Interviewer: The target is the TipAS antibiotic-recognition domain-containing protein from Pseudonocardiaceae.

Its sequence is: MQPDTPSSIHRLDPDEAVQDATALVGHLDPDSTERLDGSQHPTPARLGHDWNRISATIADFCAARVPVDDARVQEVIHDHYRWICHFWTPDRDSYVRLANLYVNQPKFRKRIERKKPAGTATYLKDAMLAYASTHLH

The starting minibinder is: EEEEEEEEEEEEEEEEEESELEELLYKIFKSLFPEKPEELMKLLKKIKPDEDFYDFLIDIVLILHYMFPPDEAFRILMRLLKQ

Structure prediction before any mutation:
């Protein structure tokens, strides 16, 4: 079994992160893959549906008061991390900065918690911090 | 029950929110990319986005703005919207 995050990927160098994102974006990059056969890579609409699924699932865990380090929560955060990787590959510090952004920017916090339980943005942040501590460098 | 209430509000908010979300997104694009906000809006209109896509896009634009310099954020957004 090959783990999704081997030790070398787990200690992502910014250059390696750019290479990994570039390889993934090679299926998304208009310059090199603009005329792909189609269904092999996510469309913008699919990325939006994935974001909604991930955020809704996190809100459900928050409402149920599941601990953020629960394996089920962390699997959804892994989905969030992989979702971010379609745009760039964050290292630990960047993922932590993103997690704090979800709470510290009022406009972003309001958007995350819109139609969701109060505290969902803080819960997402805490779950991302646990993920970064365990899986990222 | 709670999901059903959210769906009904979402439907009504979807009509107002699609108009409000597009206007909000234009203001965000113009504020963040004042030289070329129209290029992003042109691609967006071709996609004919629904509310979920607007929500996603606003979230990603804000993320990229806070995580990257403007030129890099613009390039990532253009690449996304050209798909």
């Amino acid at each position: 079994m090959q783990p999704d995050t081997p030790s070398s990927i787990h200690r992502l160098d910014p250059d390696e992160a750019v290479q990994d994102a570039t390889a993934l974006v090679g299926h998304l990059d208009p310059d090199s893959t603009e005329r792909l056969d189609g269904s092999q890579h996510p469309t913008p609409a699919r990325l939006g549906h994935d974001w909604n699924r991930i955020s809704a699932t996190i809100a459900d865990f928050c409402a149920a008061r599941v601990p953020v380090d629960d394996a089920r929560v962390q699997e959804v955060i892994h989905d969030h991390y992989r979702w971010i990787c379609h745009f760039w590959t964050p290292d630990r510090d960047s993922y932590v900065r993103l997690a704090n952004l979800y709470v510290n920017q009022p406009k972003f916090r309001k958007r995350i918690e819109r139609k969701k339980p109060a505290g969902t943005a803080t819960y997402l942040k805490d779950a991302m911090l646990a993920y970064a501590s365990t899986h990222l460098h | 029950e709670e999901e059903e209430e959210e769906e009904e509000e979402e439907e009504e908010e979807e009509e107002e929110e699609e108009s409000e979300l597009e206007e909000l997104l234009y203001k965000i694009f113009k504020s963040l990319f004042p030289e070329k906000p129209e290029e992003l809006m042109k691609l967006l209109k071709k996609i004919k986005p629904d509310e979920d896509f607007y929500d996603f896009l606003i979230d990603i634009v804000l993320i990229l703005h806070y995580m990257f310099p403007p030129d890099e954020a613009f390039r990532i957004l253009m690449r996304l919207l050209k798909q």

Designer: All structures and binding effects here are computed predictions, not experimental measurements.

Interviewer: Imagine the starting binder, our template, with only I to W at position 76. How does its affinity compare?

Designer: It is predicted to be lower, so I76 stays. In the binder's fourth helix, I76 rests against the target's F87. With tryptophan, the binder cannot be placed reliably on the target. The large ring may not fit, but that is only an inference.

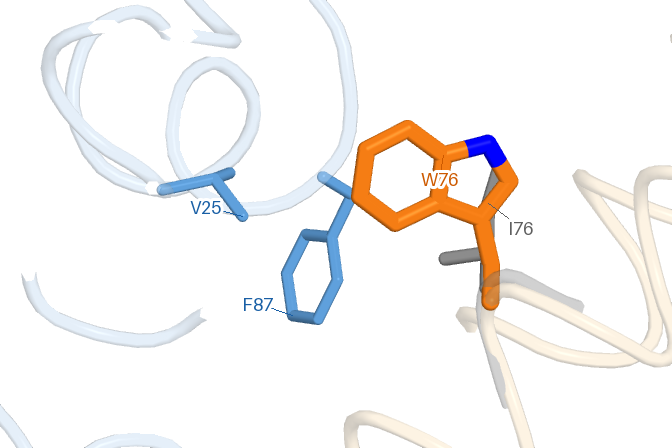
I to W at position 76, overlaid on the earlier pose, with the old side chain gray, the new one orange and target V25 and F87 blue. Only one of the repeated predictions is pictured each time, with dashes for its possible hydrogen bonds; some don't hold up in repeat predictions, and the text doesn't count them.

Interviewer: What is the expected effect of F to L at position 68?

Designer: It is expected to enhance binding, and this design becomes the template. Both side chains meet the target's W88 from the loop after the binder's third helix. The binder shifts its pose, so the smaller, nonaromatic leucine may let it settle more comfortably while keeping a hydrophobic contact.

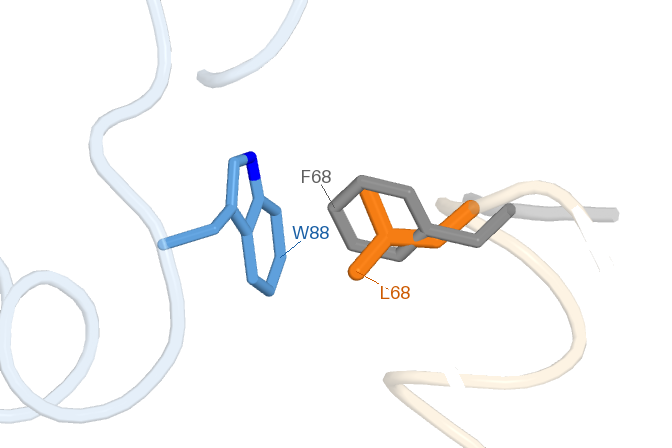
F to L at position 68, with target W88.

Interviewer: True or false: L to V at position 64 makes the design bind less tightly than the template.

Designer: False; predicted binding is roughly equal, and L64 stays. From the third helix, leucine lies against the target's W88, which the shorter valine only grazes. Binder I60 also loses contact with target W83, apparently at little cost.

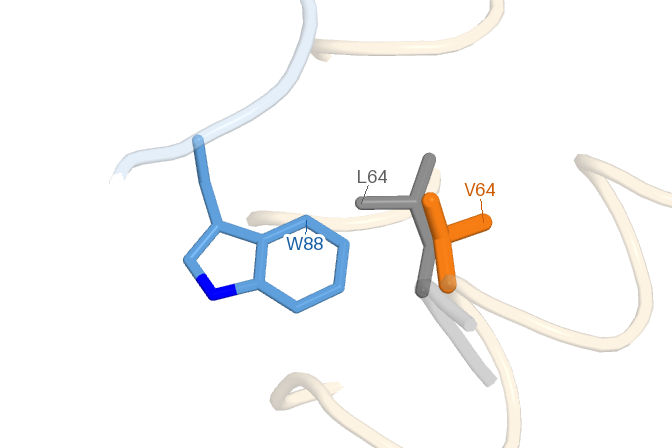
L to V at position 64, with target W88 and the old binder overlaid on the new pose.

Interviewer: Suppose the only replacement is R to I at position 79. How does affinity compare?

Designer: Predicted affinity is comparable, so the template keeps R79. This fourth-helix arginine brushes the target's H86 and F87, whereas isoleucine meets its P30. Elsewhere, a backbone hydrogen bond between binder Y66 and target R97 disappears. The gain and losses may offset each other.

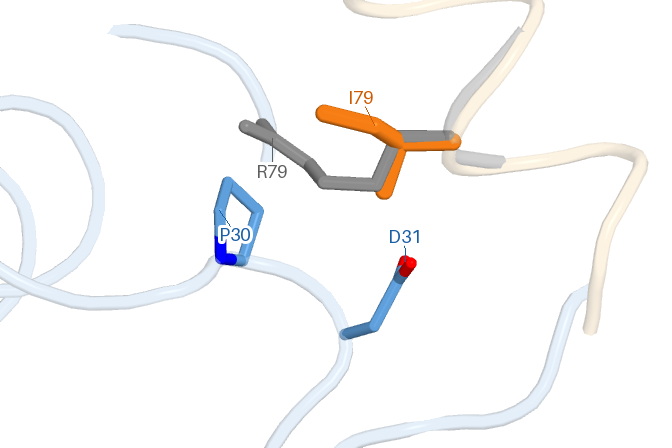
R to I at position 79, with target P30 and D31 and the old binder overlaid on the new pose.

Interviewer: In brief, what should I to L at position 60 do?

Designer: It is expected to strengthen binding, and the replacement is carried forward. In the third helix, isoleucine touches the target's W83 and F87, while leucine keeps only F87, so the contacts don't explain the gain. Leucine branches farther from the backbone and generally suits helices better, which may contribute.

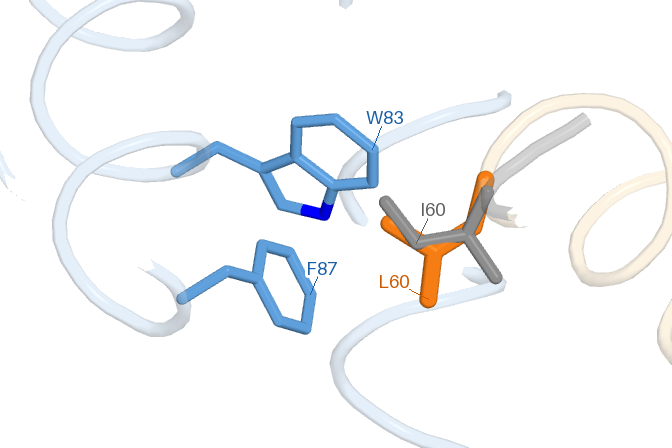
I to L at position 60, with target W83 and F87.

Interviewer: True or false: I to T at position 63 weakens binding relative to the template.

Designer: True, it is predicted to bind less tightly, so I63 stays. Isoleucine reaches from the third helix into a hydrophobic cluster formed by the target's W83, W88, L98, Y102 and F108. Threonine retains only W88 and L98. It probably underfills the space and puts a hydroxyl where a nonpolar group fits better.

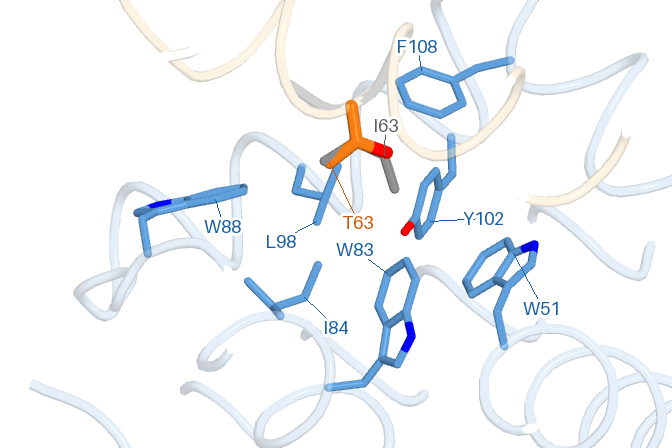
I to T at position 63, among target W51, W83, I84, W88, L98, Y102 and F108.

Interviewer: Picture the template with L to D at position 62. Where does its affinity stand?

Designer: Far lower in the prediction, and L62 is retained. Both residues contact the target's F108 from the third helix, and aspartate adds a salt bridge to its K107. However, binder I58 loses target R111, and binder D59 loses both its hydrogen bond and its packing with target W51. A charge beside the aromatic F108, close to the binder's already negative D59, plausibly disturbs more than the salt bridge repays.

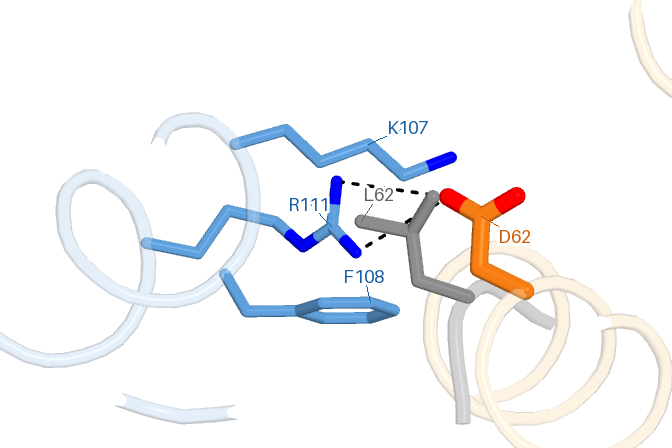
L to D at position 62, with target K107, F108 and R111.

Interviewer: What effect is expected from Q to N at position 83?

Designer: Essentially none on predicted binding, so the template is unchanged. This is the binder's last residue, in a loop, and either amide side chain lies against the target's P44. The pose shifts, but the shorter residue preserves that contact.

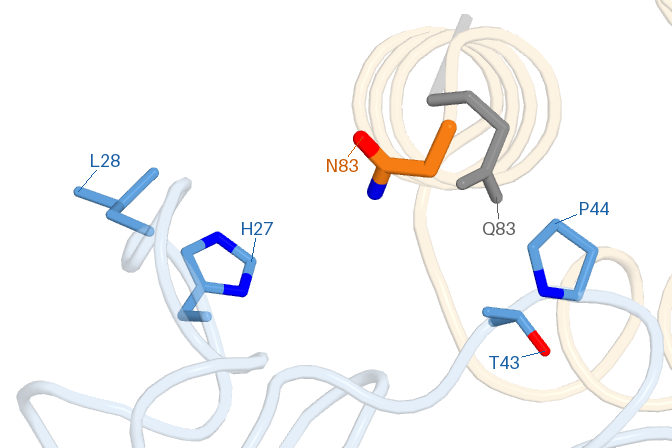
Q to N at position 83, with target H27, L28, T43 and P44.

Interviewer: True or false: a design with D to H at position 52 binds less tightly.

Designer: False; modelled binding is about equal, and D52 stays. Either residue in this third-helix position makes only glancing contact with the target's N52, which may be why the charge matters little. Binder I47 gains contact with target P44 without an evident benefit.

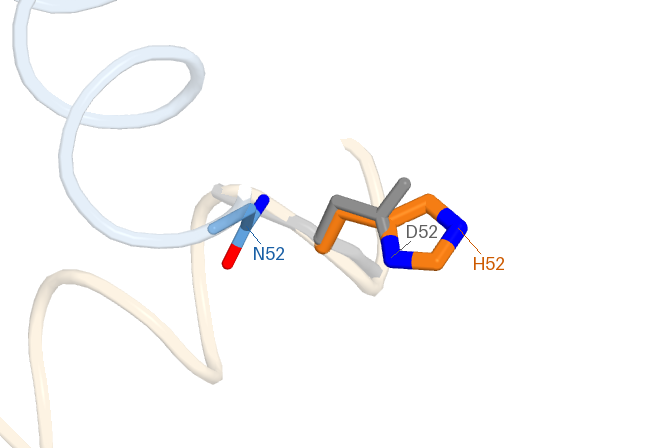
D to H at position 52, with target N52.

Interviewer: Imagine changing only E to Y at position 8. How does affinity compare?

Designer: Computed affinity is roughly unchanged, and the replacement is not kept. The position lies in the binder's acidic opening loop, where neither glutamate nor tyrosine holds a lasting contact with the target. The aromatic ring seems to have no partner.

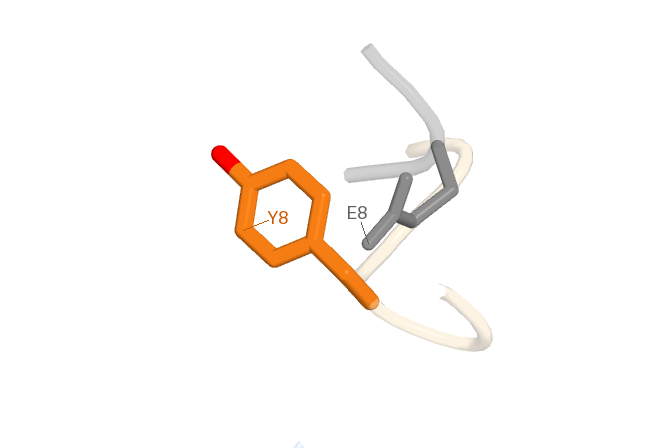
E to Y at position 8, with the old binder overlaid on the new pose and no target residue near enough to draw.

Interviewer: What is the short answer for R to S at position 79?

Designer: No effect on binding is expected, so R79 remains. In this comparison, neither residue engages the target consistently from the fourth helix. The pose moves, with binder M67 gaining a backbone hydrogen bond to target R97 and binder Y66 losing contact with target L101. Those changes may balance.

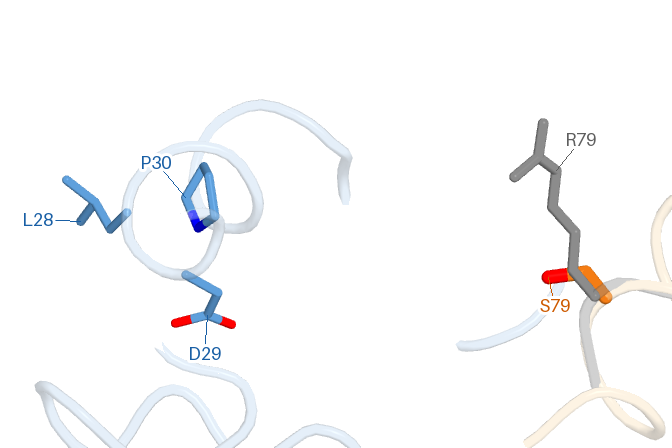
R to S at position 79, with target L28, D29 and P30.

Interviewer: True or false: F to I at position 53 loosens binding.

Designer: True, predicted binding is weaker, and F53 stays. Both side chains meet the target's P44 and A45 from the third helix, but the binder repositions and its I63 loses target Y102. Binder E17 gains packing and a salt bridge with target R114, and binder F33 reaches target A17, yet these do not compensate. The flat ring may help seat the helix.

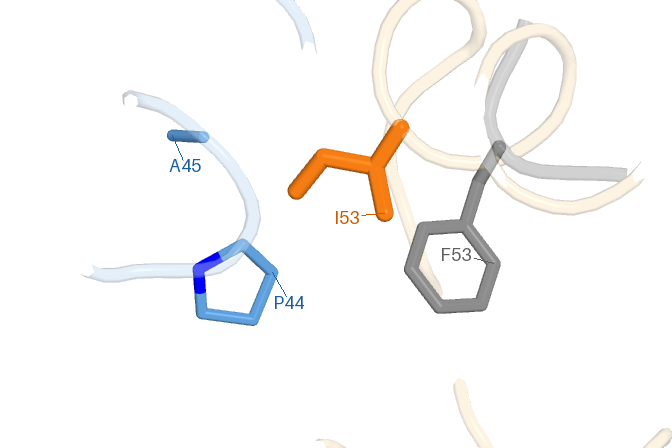
F to I at position 53, with target P44 and A45 and the old binder overlaid on the new pose.

Interviewer: Suppose the template takes L to M at position 60. What happens to affinity?

Designer: It is predicted to fall sharply, so L60 stays. Methionine still touches the target's F87, though the pose shifts, and that contact alone doesn't explain so large a loss. Since leucine outperforms both isoleucine and methionine, this third-helix site appears sensitive to exact shape.

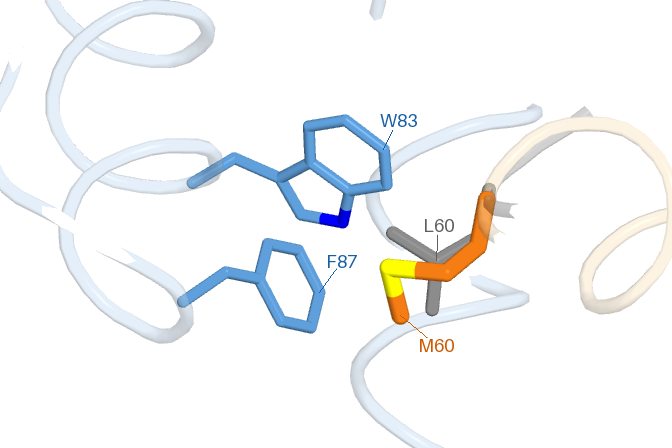
L to M at position 60, with target W83 and F87.

Interviewer: What should E to R at position 15 do to binding?

Designer: It is expected to make no real difference, and E15 is retained. This loop glutamate lies against the target's R114, while arginine finds no stable partner. Reversing the charge and losing the contact are both tolerated, suggesting that the contact contributes little.

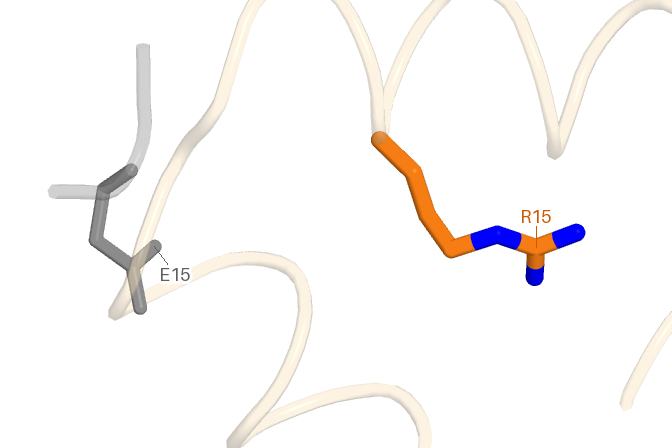
E to R at position 15, with the old binder overlaid on the new pose and no target residue near enough to draw.

Interviewer: True or false: Y to L at position 66 gives weaker binding than the template.

Designer: True, according to the prediction, so Y66 stays. From the third helix, tyrosine lies against the target's L101, Q105 and F108, and also hydrogen bonds to that Q105. Leucine keeps the L101 contact and a backbone hydrogen bond to target R97, but loses the rest. The site seems to reward tyrosine's combination of reach, ring surface and polar tip.

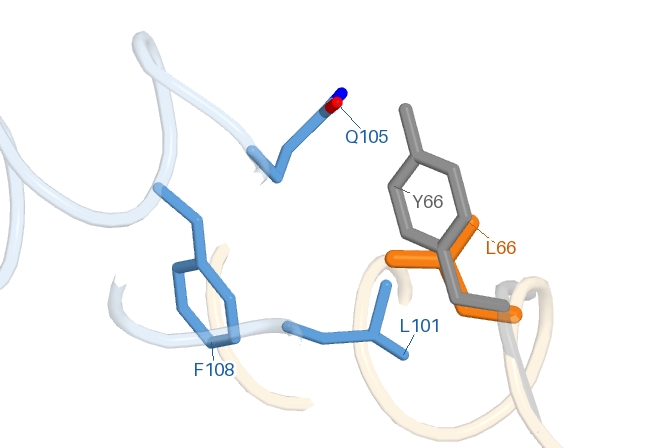
Y to L at position 66, with target L101, Q105 and F108.

Interviewer: Consider a design differing only by E to Q at position 13. How does its affinity compare?

Designer: It is predicted to be similar, and the template stands. The loop glutamate only skims the target's R114 and K115, and neutral glutamine has no persistent contact. Any attraction between those opposite charges appears too loose to matter.

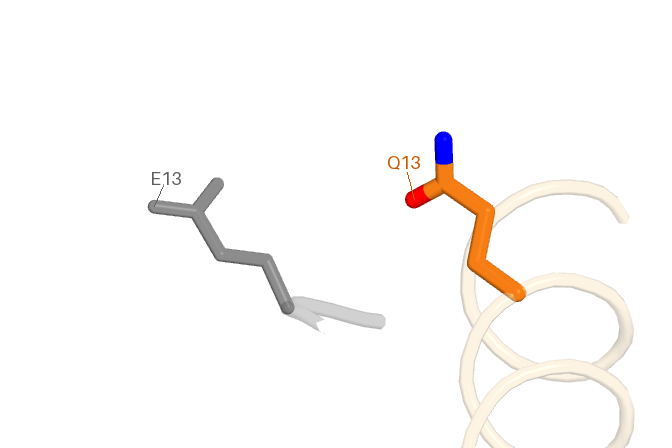
E to Q at position 13, with the old binder overlaid on the new pose and no target residue near enough to draw.

Interviewer: And the expected effect of E to T at position 9?

Designer: Binding is expected to stay about the same, so E9 remains. Neither residue settles against the target from this loop. Binder I47 picks up contact with target P44, again without a clear advantage.

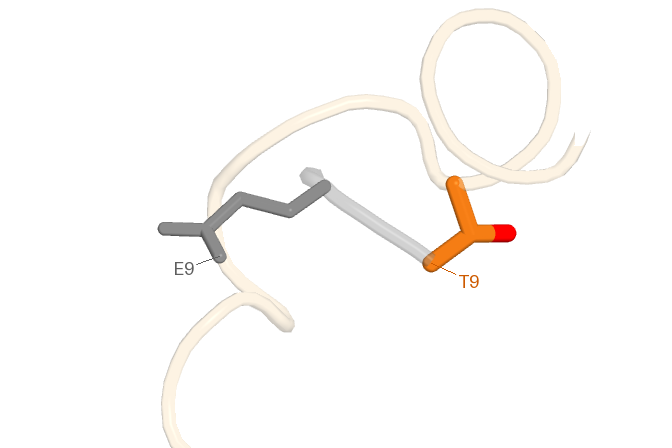
E to T at position 9, with the old binder overlaid on the new pose and no target residue near enough to draw.

Interviewer: True or false: L to V at position 80 makes binding less tight.

Designer: False; it is predicted to bind more tightly, and this design becomes the template. In the fourth helix, leucine touches the target's P44, whereas valine meets its L47 and F87. Binder I47 now reaches target P44, binder M67 gains a backbone hydrogen bond to target R97, and binder R79 hydrogen bonds to the backbone of target H86. The compact valine may let the surrounding surfaces fit more closely.

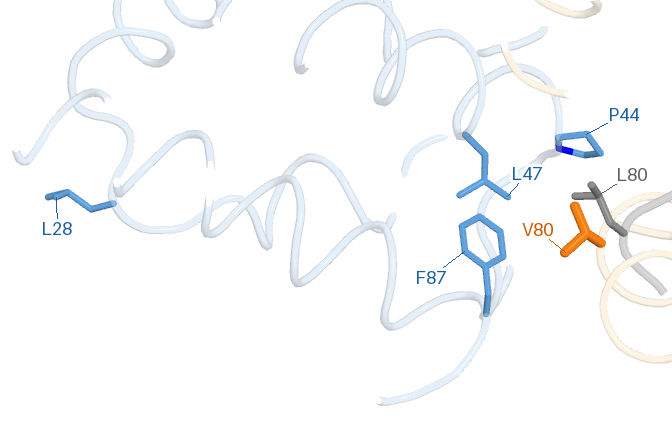
L to V at position 80, with target L28, P44, L47 and F87.

Interviewer: Imagine Q to N at position 83 on this template. How does affinity compare?

Designer: Predicted affinity is again comparable, and Q83 stays. The terminal glutamine touches the target's H41 and P44 and hydrogen bonds to the backbone of its P42. Asparagine gives up P44, keeps the rest and adds a hydrogen bond to the H41 backbone, while binder M67 loses its backbone bond to target R97. The exchange looks about even.

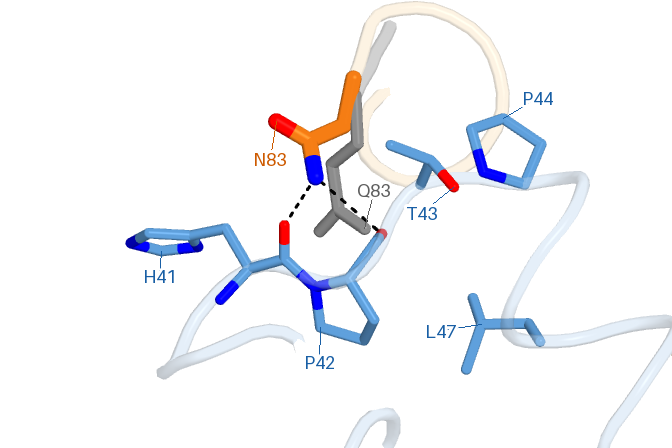
Q to N at position 83, with target H41, P42, T43, P44 and L47.

Interviewer: Which design is best overall?

Designer: The one combining F to L at position 68, I to L at position 60 and L to V at position 80. Its predicted binding is far better than the starting binder's, and its interface is modelled with confidence.

Its sequence is: EEEEEEEEEEEEEEEEEESELEELLYKIFKSLFPEKPEELMKLLKKIKPDEDFYDFLIDLVLILHYMLPPDEAFRILMRVLKQ

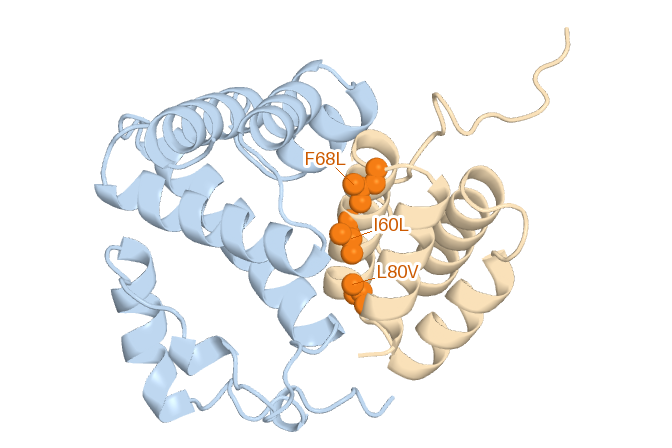
The whole final complex, with the target pale blue, the binder pale orange and side chains that differ from the start as orange spheres.

Interviewer: What does this target want from a binder?

Designer: The predictions favor a closely fitted hydrophobic face, carried mainly by the binder's third helix. That means an aromatic F53 against target P44 and A45, leucine at position 60 against target F87, a nonpolar L62 beside target F108, and I63 filling the target's aromatic cluster. Binder Y66 supplies both a ring and a hydrogen bond to target Q105. Beyond that helix, they favor moderate or small aliphatic residues, with L68 at target W88, and I76 and V80 at target F87.

In the final model, binder F56 and M67 also make broad contacts, while binder E51, D55 and D59 form salt bridges among the target's R111, R114 and K115. None of these is replaced, so their importance is inferred from structure alone.

The predictions disfavor tryptophan at binder position 76, methionine at 60, aspartate at 62, threonine at 63, and aliphatic substitutes for the rings at 53 and 66. They are largely indifferent to the replacements in the acidic opening loop and at 52, 64, 79 and 83. Above all, they favor preserving the fit of the hydrophobic face over adding a salt bridge at its expense.